Student: How does a minibinder hold on to a site that mixes greasy aromatic rings with lysines, arginines and exposed backbone? The target is a bacterial GNAT-family acetyltransferase.

Target sequence: MIELKIINPIDHFAKVKDLLMQLNPNKQAAYIEETLKKMVMLDNYTCFGLYQAGELLGISSGWTTVRIYCGKHLELDNVIIDNRLQSKGLGKQFFSKIEDWALQNGYDAVGLTTYLSNARSHKFYFNQGYNILGFHFQKTN

Starting binder: MTIKEAIELLKTATFDEVRGIALAVEDQMPENAQQQLQLLLSFHEMAKNNPELAGEIKNIIIALLEAVEDPDDEDASPNNQ

Predicted starting complex, target first:
Amino acid sequence: MIELKIINPIDHFAKVKDLLMQLNPNKQAAYIEETLKKMVMLDNYTCFGLYQAGELLGISSGWTTVRIYCGKHLELDNVIIDNRLQSKGLGKQFFSKIEDWALQNGYDAVGLTTYLSNARSHKFYFNQGYNILGFHFQKTN
Amino acid sequence: MTIKEAIELLKTATFDEVRGIALAVEDQMPENAQQQLQLLLSFHEMAKNNPELAGEIKNIIIALLEAVEDPDDEDASPNNQ
Repeated sequence: MIELKIINPIDHFAKVKDLLMQLNPNKQAAYIEETLKKMVMLDNYTCFGLYQAGELLGISSGWTTVRIYCGKHLELDNVIIDNRLQSKGLGKQFFSKIEDWALQNGYDAVGLTTYLSNARSHKFYFNQGYNILGFHFQKTN
Repeated sequence: MTIKEAIELLKTATFDEVRGIALAVEDQMPENAQQQLQLLLSFHEMAKNNPELAGEIKNIIIALLEAVEDPDDEDASPNNQ
């Protein structure tokens, strides 16, 4: 039985840090810890936990905004299901539950950005019915 | 041409071959996927003088076709920074 729970990732820190390091192998553990602590302090942050048989298997961050073009928007990032798991359909079940939660909580859209090189993610989101809307441009300091 | 055959041809396609291969299977795709393909082909043409970007867009076209061909593929992953 797959369950979705809203969690405070600090309460599950060892597992969440492991998952985020799998997703970000070139980032230092201390950097991930500091950044996560900052993220959880923001008013628009939500962390989704994917559970099976009481075990936390994955997470997604969610950020709430209200945008003229799409209404109440749930932006997902830091999406990671433990790479060591080989269970079929976990990704689809996780996203179906996040999408159901978003609908139940009055969100008009769920969106995300993927890196251009992440072909497995592109395939997954096309399978889930997501559409490309445009380009994400960033200028770093 | 089948979608599976188009996927294989696209893996080694030159820039100029991409549009022709993709369009050969477009009518076998759901309407929403056809709209996404047209957008991606437009982006691919925009990248004609940027080989790295054009290659990445070609790989996204392949991912779209793979999603249509095998929507239950367990190698797909939501994992995303």

Tutor: It has to cover the rings while giving the polar groups partners to replace water. The starting design lays its third and fourth helices against the target and runs its C-terminal tail along it. All structures and binding effects here are computed, not measured.

Student: With Q81F, is binding to the target tightened or loosened?

Tutor: Seemingly neither, in the prediction. The binder's terminal Gln81 hydrogen-bonds to target Asn24 and the Leu23 backbone. Phenylalanine gives those bonds up, stays against target Tyr115 and adds packing on Thr113 and Thr114. The trade appears even, and Gln81 stays.

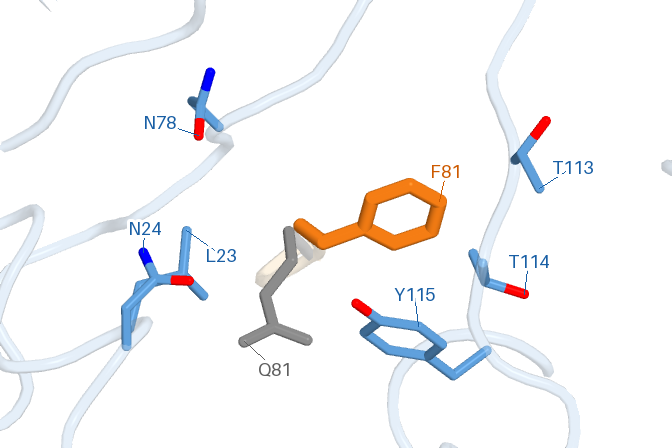
Q81F is shown near target Leu23, Asn24 and Tyr115, with the old side chain gray, the new one orange and target residues blue. Only one of the repeated predictions is pictured each time, with dashes for its possible hydrogen bonds; the discussion ignores those that don't recur across predictions.

Student: Should I expect L64D to boost binding?

Tutor: No, expect a steep decline in predicted binding. Leu64, on the binder's fourth helix, rests on target Phe126, and the mutant has no reliable modelled placement. Burying a carboxylate against that ring probably costs too much in lost hydration. Leucine stays.

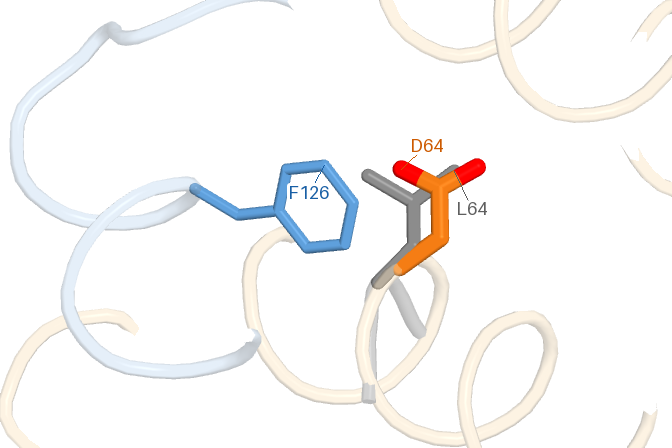
L64D is shown with target Phe126.

Student: Tell me plainly whether A63I+L64I helps or harms binding.

Tutor: It harms, the prediction says. Binder Ile64 still meets target Phe126, while Ile63 adds target Ala119 to the alanine's contacts with His122 and Lys123. But binder Glu66 loses its packing on Lys123. Extra bulk may shift the helix, though neither mutation is isolated. Both are dropped.

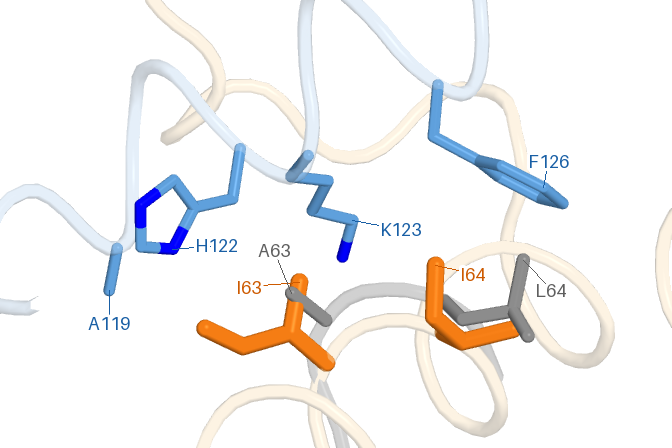
A63I+L64I is shown with target Ala119, His122, Lys123 and Phe126.

Student: Before I put F43N+S77D on the order sheet, does it hurt binding?

Tutor: No, it's predicted to be essentially neutral. Asn43, on the binder's third helix, still touches target Phe135, although binder Met46 no longer does. In the tail, Asp77 packs on target Arg120 but lacks the serine's backbone hydrogen bonds to Arg120 and Ser121. New binder contacts with target Gly89 and Val79 may compensate. The working design is unchanged.

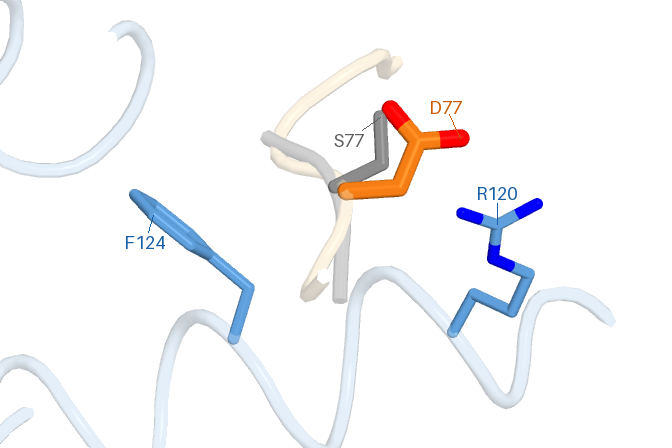
S77D is shown with target Arg120 and Phe124.

Student: What's the verdict on D75G+P78R?

Tutor: Unfavourable, with weaker predicted binding. Binder Pro78 nestles among target Ile81, Gly91, Phe95 and Phe124, and its backbone hydrogen-bonds to Tyr125. Arginine abandons that largely nonpolar pocket to lie against target Arg120, while Gly75 loses the aspartate's backbone bond to Arg120. Either loss could matter, and neither mutation is kept.

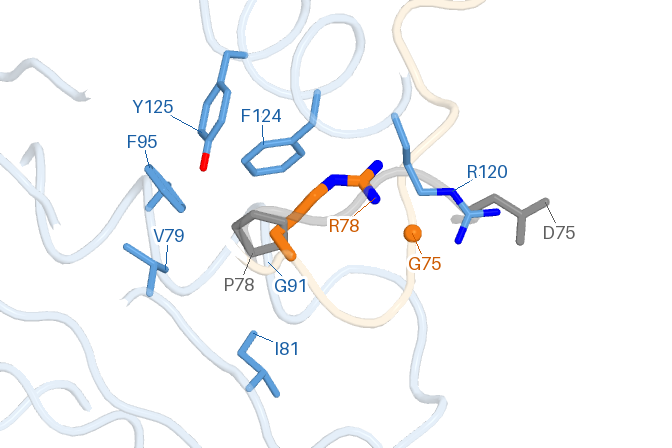
D75G+P78R is shown with target Ile81, Phe95, Arg120, Phe124 and Tyr125.

Student: Your verdict on F43A+A63F: a help, a hindrance, or neither?

Tutor: A severe hindrance to predicted binding, with no trustworthy arrangement of the complex. The binder loses the ring that covers target Phe135 and gains one where only an alanine sits against target His122 and Lys123. A gap, crowding or both could be responsible, so the pair is discarded.

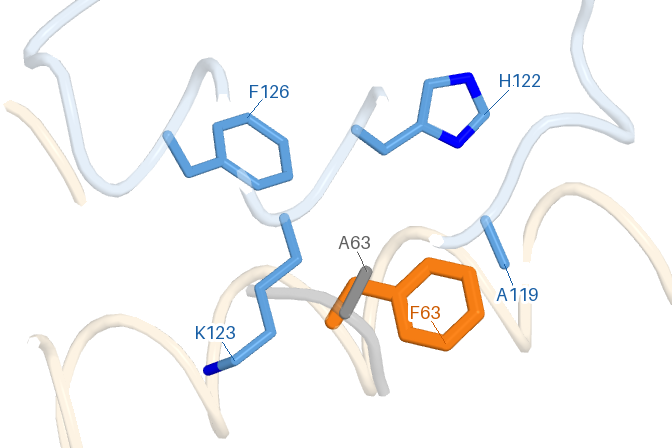
A63F is shown with target Ala119, His122, Lys123 and Phe126.

Student: Does K48R tighten or loosen binding?

Tutor: Neither, by the look of the model. This binder loop position makes no lasting target contact with either side chain, and the charge is the same. Lys48 remains.

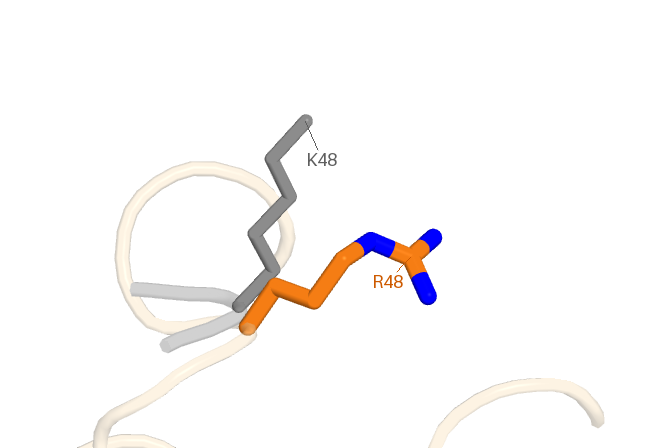
K48R is shown with no target residue near enough to draw.

Student: Should I expect a boost from A63L+A67I?

Tutor: No, expect much weaker binding, with no dependable modelled complex. Binder Ala63 lies against target His122 and Lys123, and Ala67, a turn along, against Phe126. Small side chains probably let the helices approach closely. Every mutant so far that enlarges position 63 fares worse, though always with a second mutation. The alanines stay.

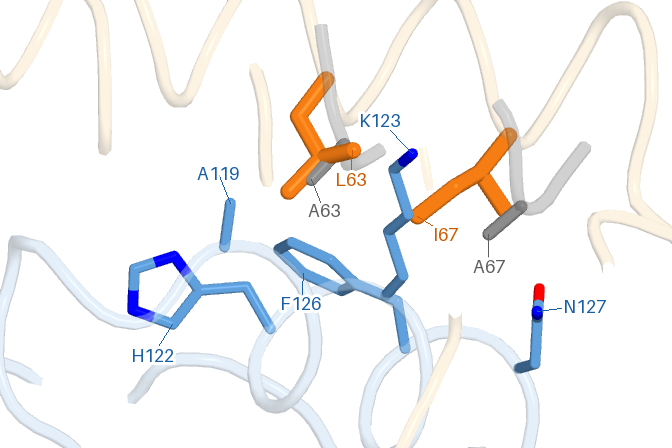
A63L+A67I is shown with target His122, Lys123, Phe126 and Asn127.

Student: Plainly, does N32R+L65Q help or harm?

Tutor: It helps predicted binding. Asn32, on the binder's third helix, hydrogen-bonds to target Asn131. Arginine keeps such a bond, packs along Gly129 and Asn131, and reaches the backbone of Phe126 and Tyr130. A long hydrogen-bond donor suits the carbonyls exposed where a target helix ends. Binder position 65 has no consistent contact before or after, so arginine is the likelier contributor, but it isn't isolated. Both enter the working design.

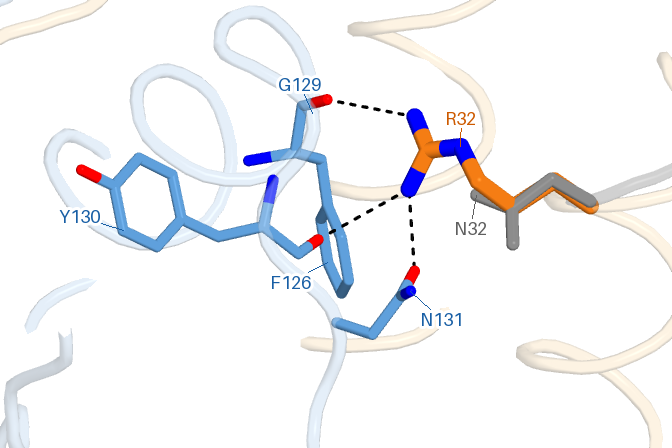
N32R is shown with target Phe126, Gly129, Tyr130 and Asn131.

Student: Before I order L64I+P71T, does it hurt binding?

Tutor: No, it's essentially neutral in the prediction. Binder Ile64 stays on target Phe126, and binder Arg32, Ala33 and Gln36 now pack on that ring as Ile60 leaves it. Meanwhile, Thr71 loses the proline's backbone bond to target Asn127, and packing on target Lys123 thins. Gains and losses may cancel, and the pair isn't adopted.

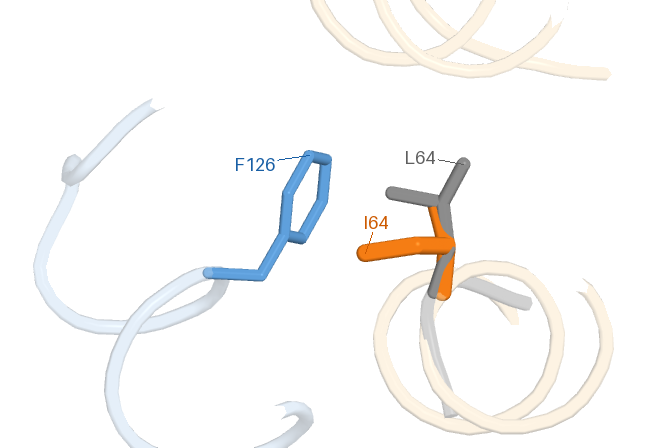
L64I is shown with target Phe126.

Student: What's the verdict on P71Y?

Tutor: Unfavourable: modelled binding weakens. In the binder's loop, Tyr71 only grazes target Lys123 and Asn127, and the backbone bond to Asn127 goes. So do binder Glu66's salt bridge to Lys123 and Glu74's packing on target Lys88. Proline's rigidity may help position the neighbouring acidic residues, and it stays.

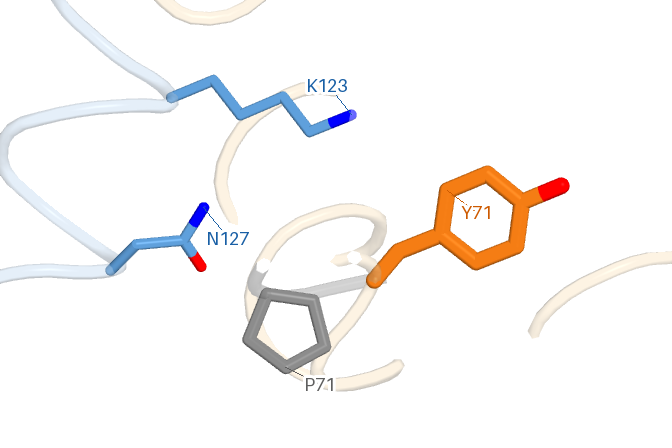
P71Y is shown with target Lys123 and Asn127.

Student: Is E66Y+N79Y a help, a hindrance, or neither?

Tutor: A hindrance, as computed. Binder Tyr66 packs on target Lys123 but cannot form the glutamate's salt bridge, although binder Asp75 picks one up. Binder Tyr79 retains the asparagine's hydrogen bonds and packs on target Ile81, while binder Pro78 loses that contact and Gln81 loses its bond to target Asn24. Lost charge pairing or a crowded tail could explain it. Neither mutation is kept.

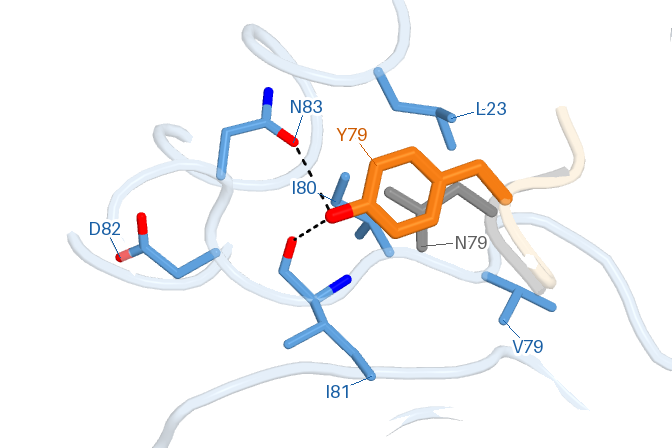
N79Y is shown with target Ile80, Ile81 and Asn83.

Student: With P71I+Q81R, is binding tightened or loosened?

Tutor: Loosened, by the look of the prediction. Binder Ile71 loses the link to target Asn127. Binder Arg81 packs on target Leu23, Asn24 and Tyr115 but makes none of the glutamine's hydrogen bonds, including the backbone one to target Asn78, which even phenylalanine preserves. The blame can't be divided, and both are dropped.

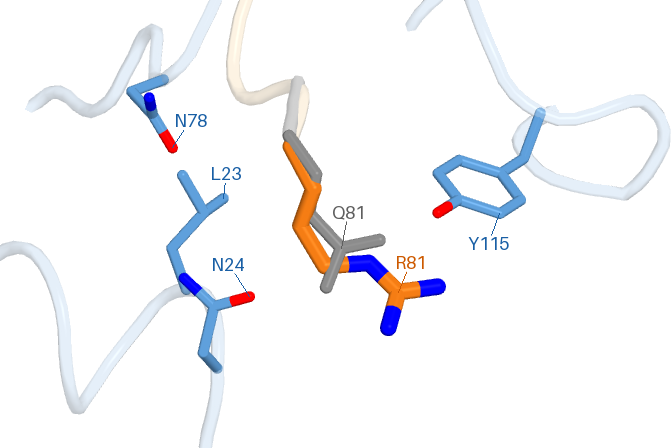
Q81R is shown with target Leu23, Asn24, Asn78 and Tyr115.

Student: Should I expect L64I+S77Q to boost binding?

Tutor: Yes, a boost is predicted. With Ile64, binder Arg32, Ala33 and Gln36 again gather on target Phe126 as Ile60 withdraws. This time Pro71 is retained, and binder Gln77 keeps the serine's packing on target Arg120 and backbone bonds to Arg120 and Ser121. Better enclosure of the ring is plausible, but Ile64 also appears in neutral and weaker mutants, so it can't take sole credit. Both join the working design.

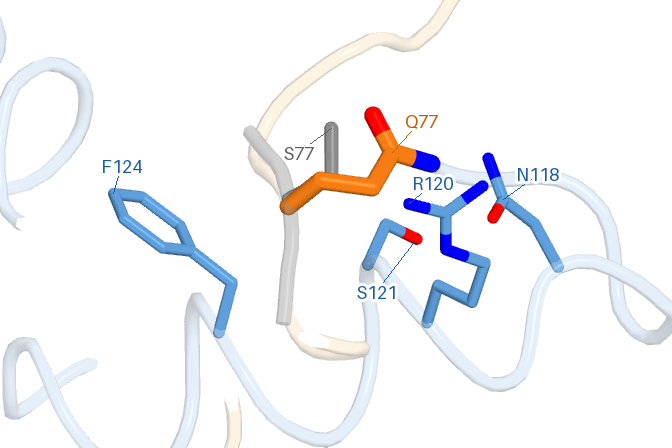
S77Q is shown with target Asn118, Arg120, Ser121 and Phe124.

Student: Tell me plainly, does A33I+Q36E help or harm?

Tutor: It harms predicted binding badly. Both positions are on the binder's third helix, and both lose contact with target Phe126, as does Arg32. Glu36 still touches target Asn131 and bonds to the Ile132 backbone. Isoleucine may be too bulky here, or a negative charge may be unwelcome beside the ring. The working design keeps Ala33 and Gln36.

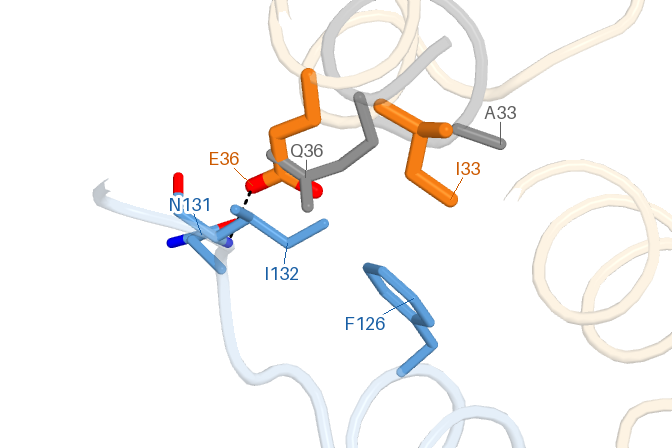
A33I+Q36E is shown with target Phe126, Asn131 and Ile132.

Student: Before E56L goes on the order sheet, does it hurt binding?

Tutor: No, it's actually predicted to help. Glu56, on the binder's fourth helix, leans on target Leu116 with no salt bridge to the target. Leucine keeps that contact and extends it to Ser117, probably because hydrocarbon suits this greasy neighbour better than a carboxylate does. This mutation acts alone, so it earns the credit and is carried forward.

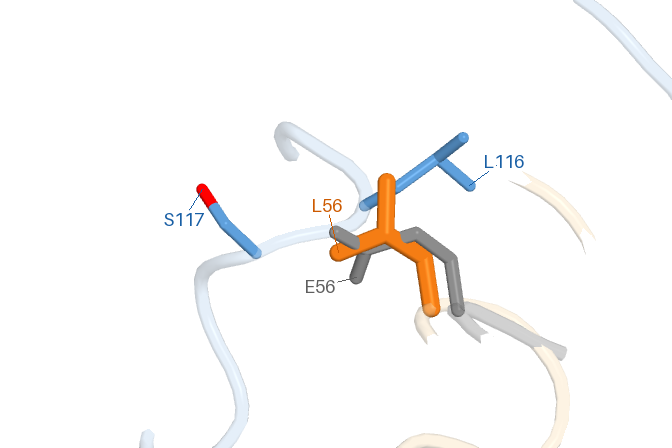
E56L is shown with target Leu116 and Ser117.

Student: And the verdict on F15Y+N49D?

Tutor: Neutral, with predicted binding about unchanged. Neither position 15, on the binder's second helix, nor loop position 49 holds a target contact before or after. Binder Phe43 picks up target Gly134 without evident benefit, and the pair isn't kept.

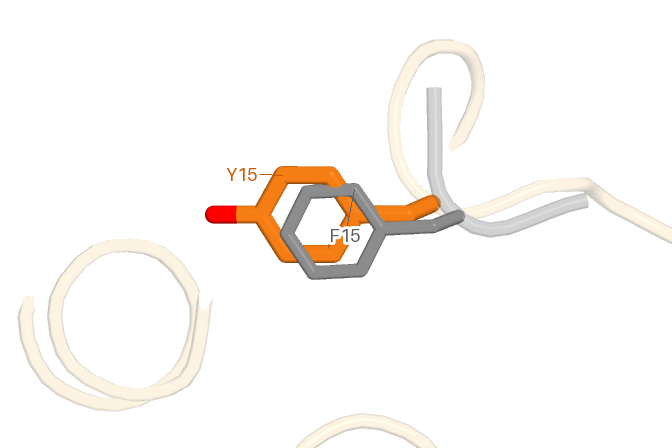
F15Y is shown with no target residue within drawing range.

Student: Which design comes out best overall?

Tutor: The one carrying N32R+E56L+L64I+L65Q+S77Q. Its predicted binding is far better than the starting design's, and its interface is modelled with confidence.

Final binder: MTIKEAIELLKTATFDEVRGIALAVEDQMPERAQQQLQLLLSFHEMAKNNPELAGLIKNIIIAIQEAVEDPDDEDAQPNNQ

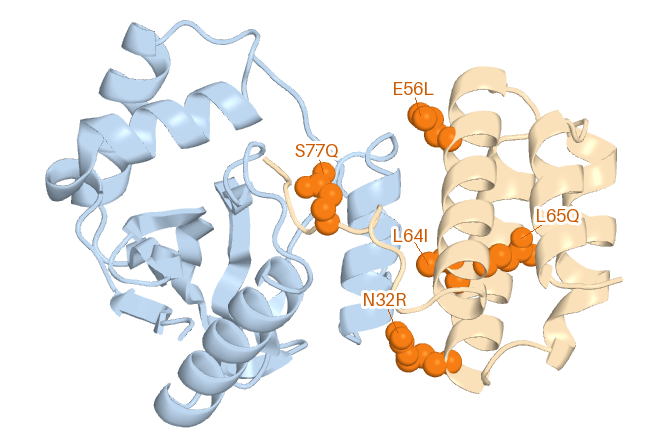
The whole final complex is shown with the target pale blue, the binder pale orange and the side chains that differ from the start as orange spheres.

Student: So what does this target want from a binder?

Tutor: The predictions favor enclosing target Phe126 with the binder's nonpolar Ile64 and Val68, small Ala33 and neutral Gln36, with Arg32 reaching the nearby backbone. They favor leucine at binder position 56 against target Leu116, and small residues at 63 and 67, though that evidence comes from paired mutations. Binder Leu39 and Leu40 cover target Ile132, while Phe43 and Met46 cover Phe135.

Along the loop and tail, they favor keeping Pro71, Pro78 in its nonpolar pocket, and the hydrogen bonds of binder positions 77 to 81, many made through the backbone. The binder's acidic Glu66, Asp73, Glu74 and Asp75 pair with the target's cluster of Lys88, Arg120 and Lys123. The predictions argue against a carboxylate beside Phe126, extra bulk where the helices meet closely, and replacing the tail's pocket proline with a charged residue.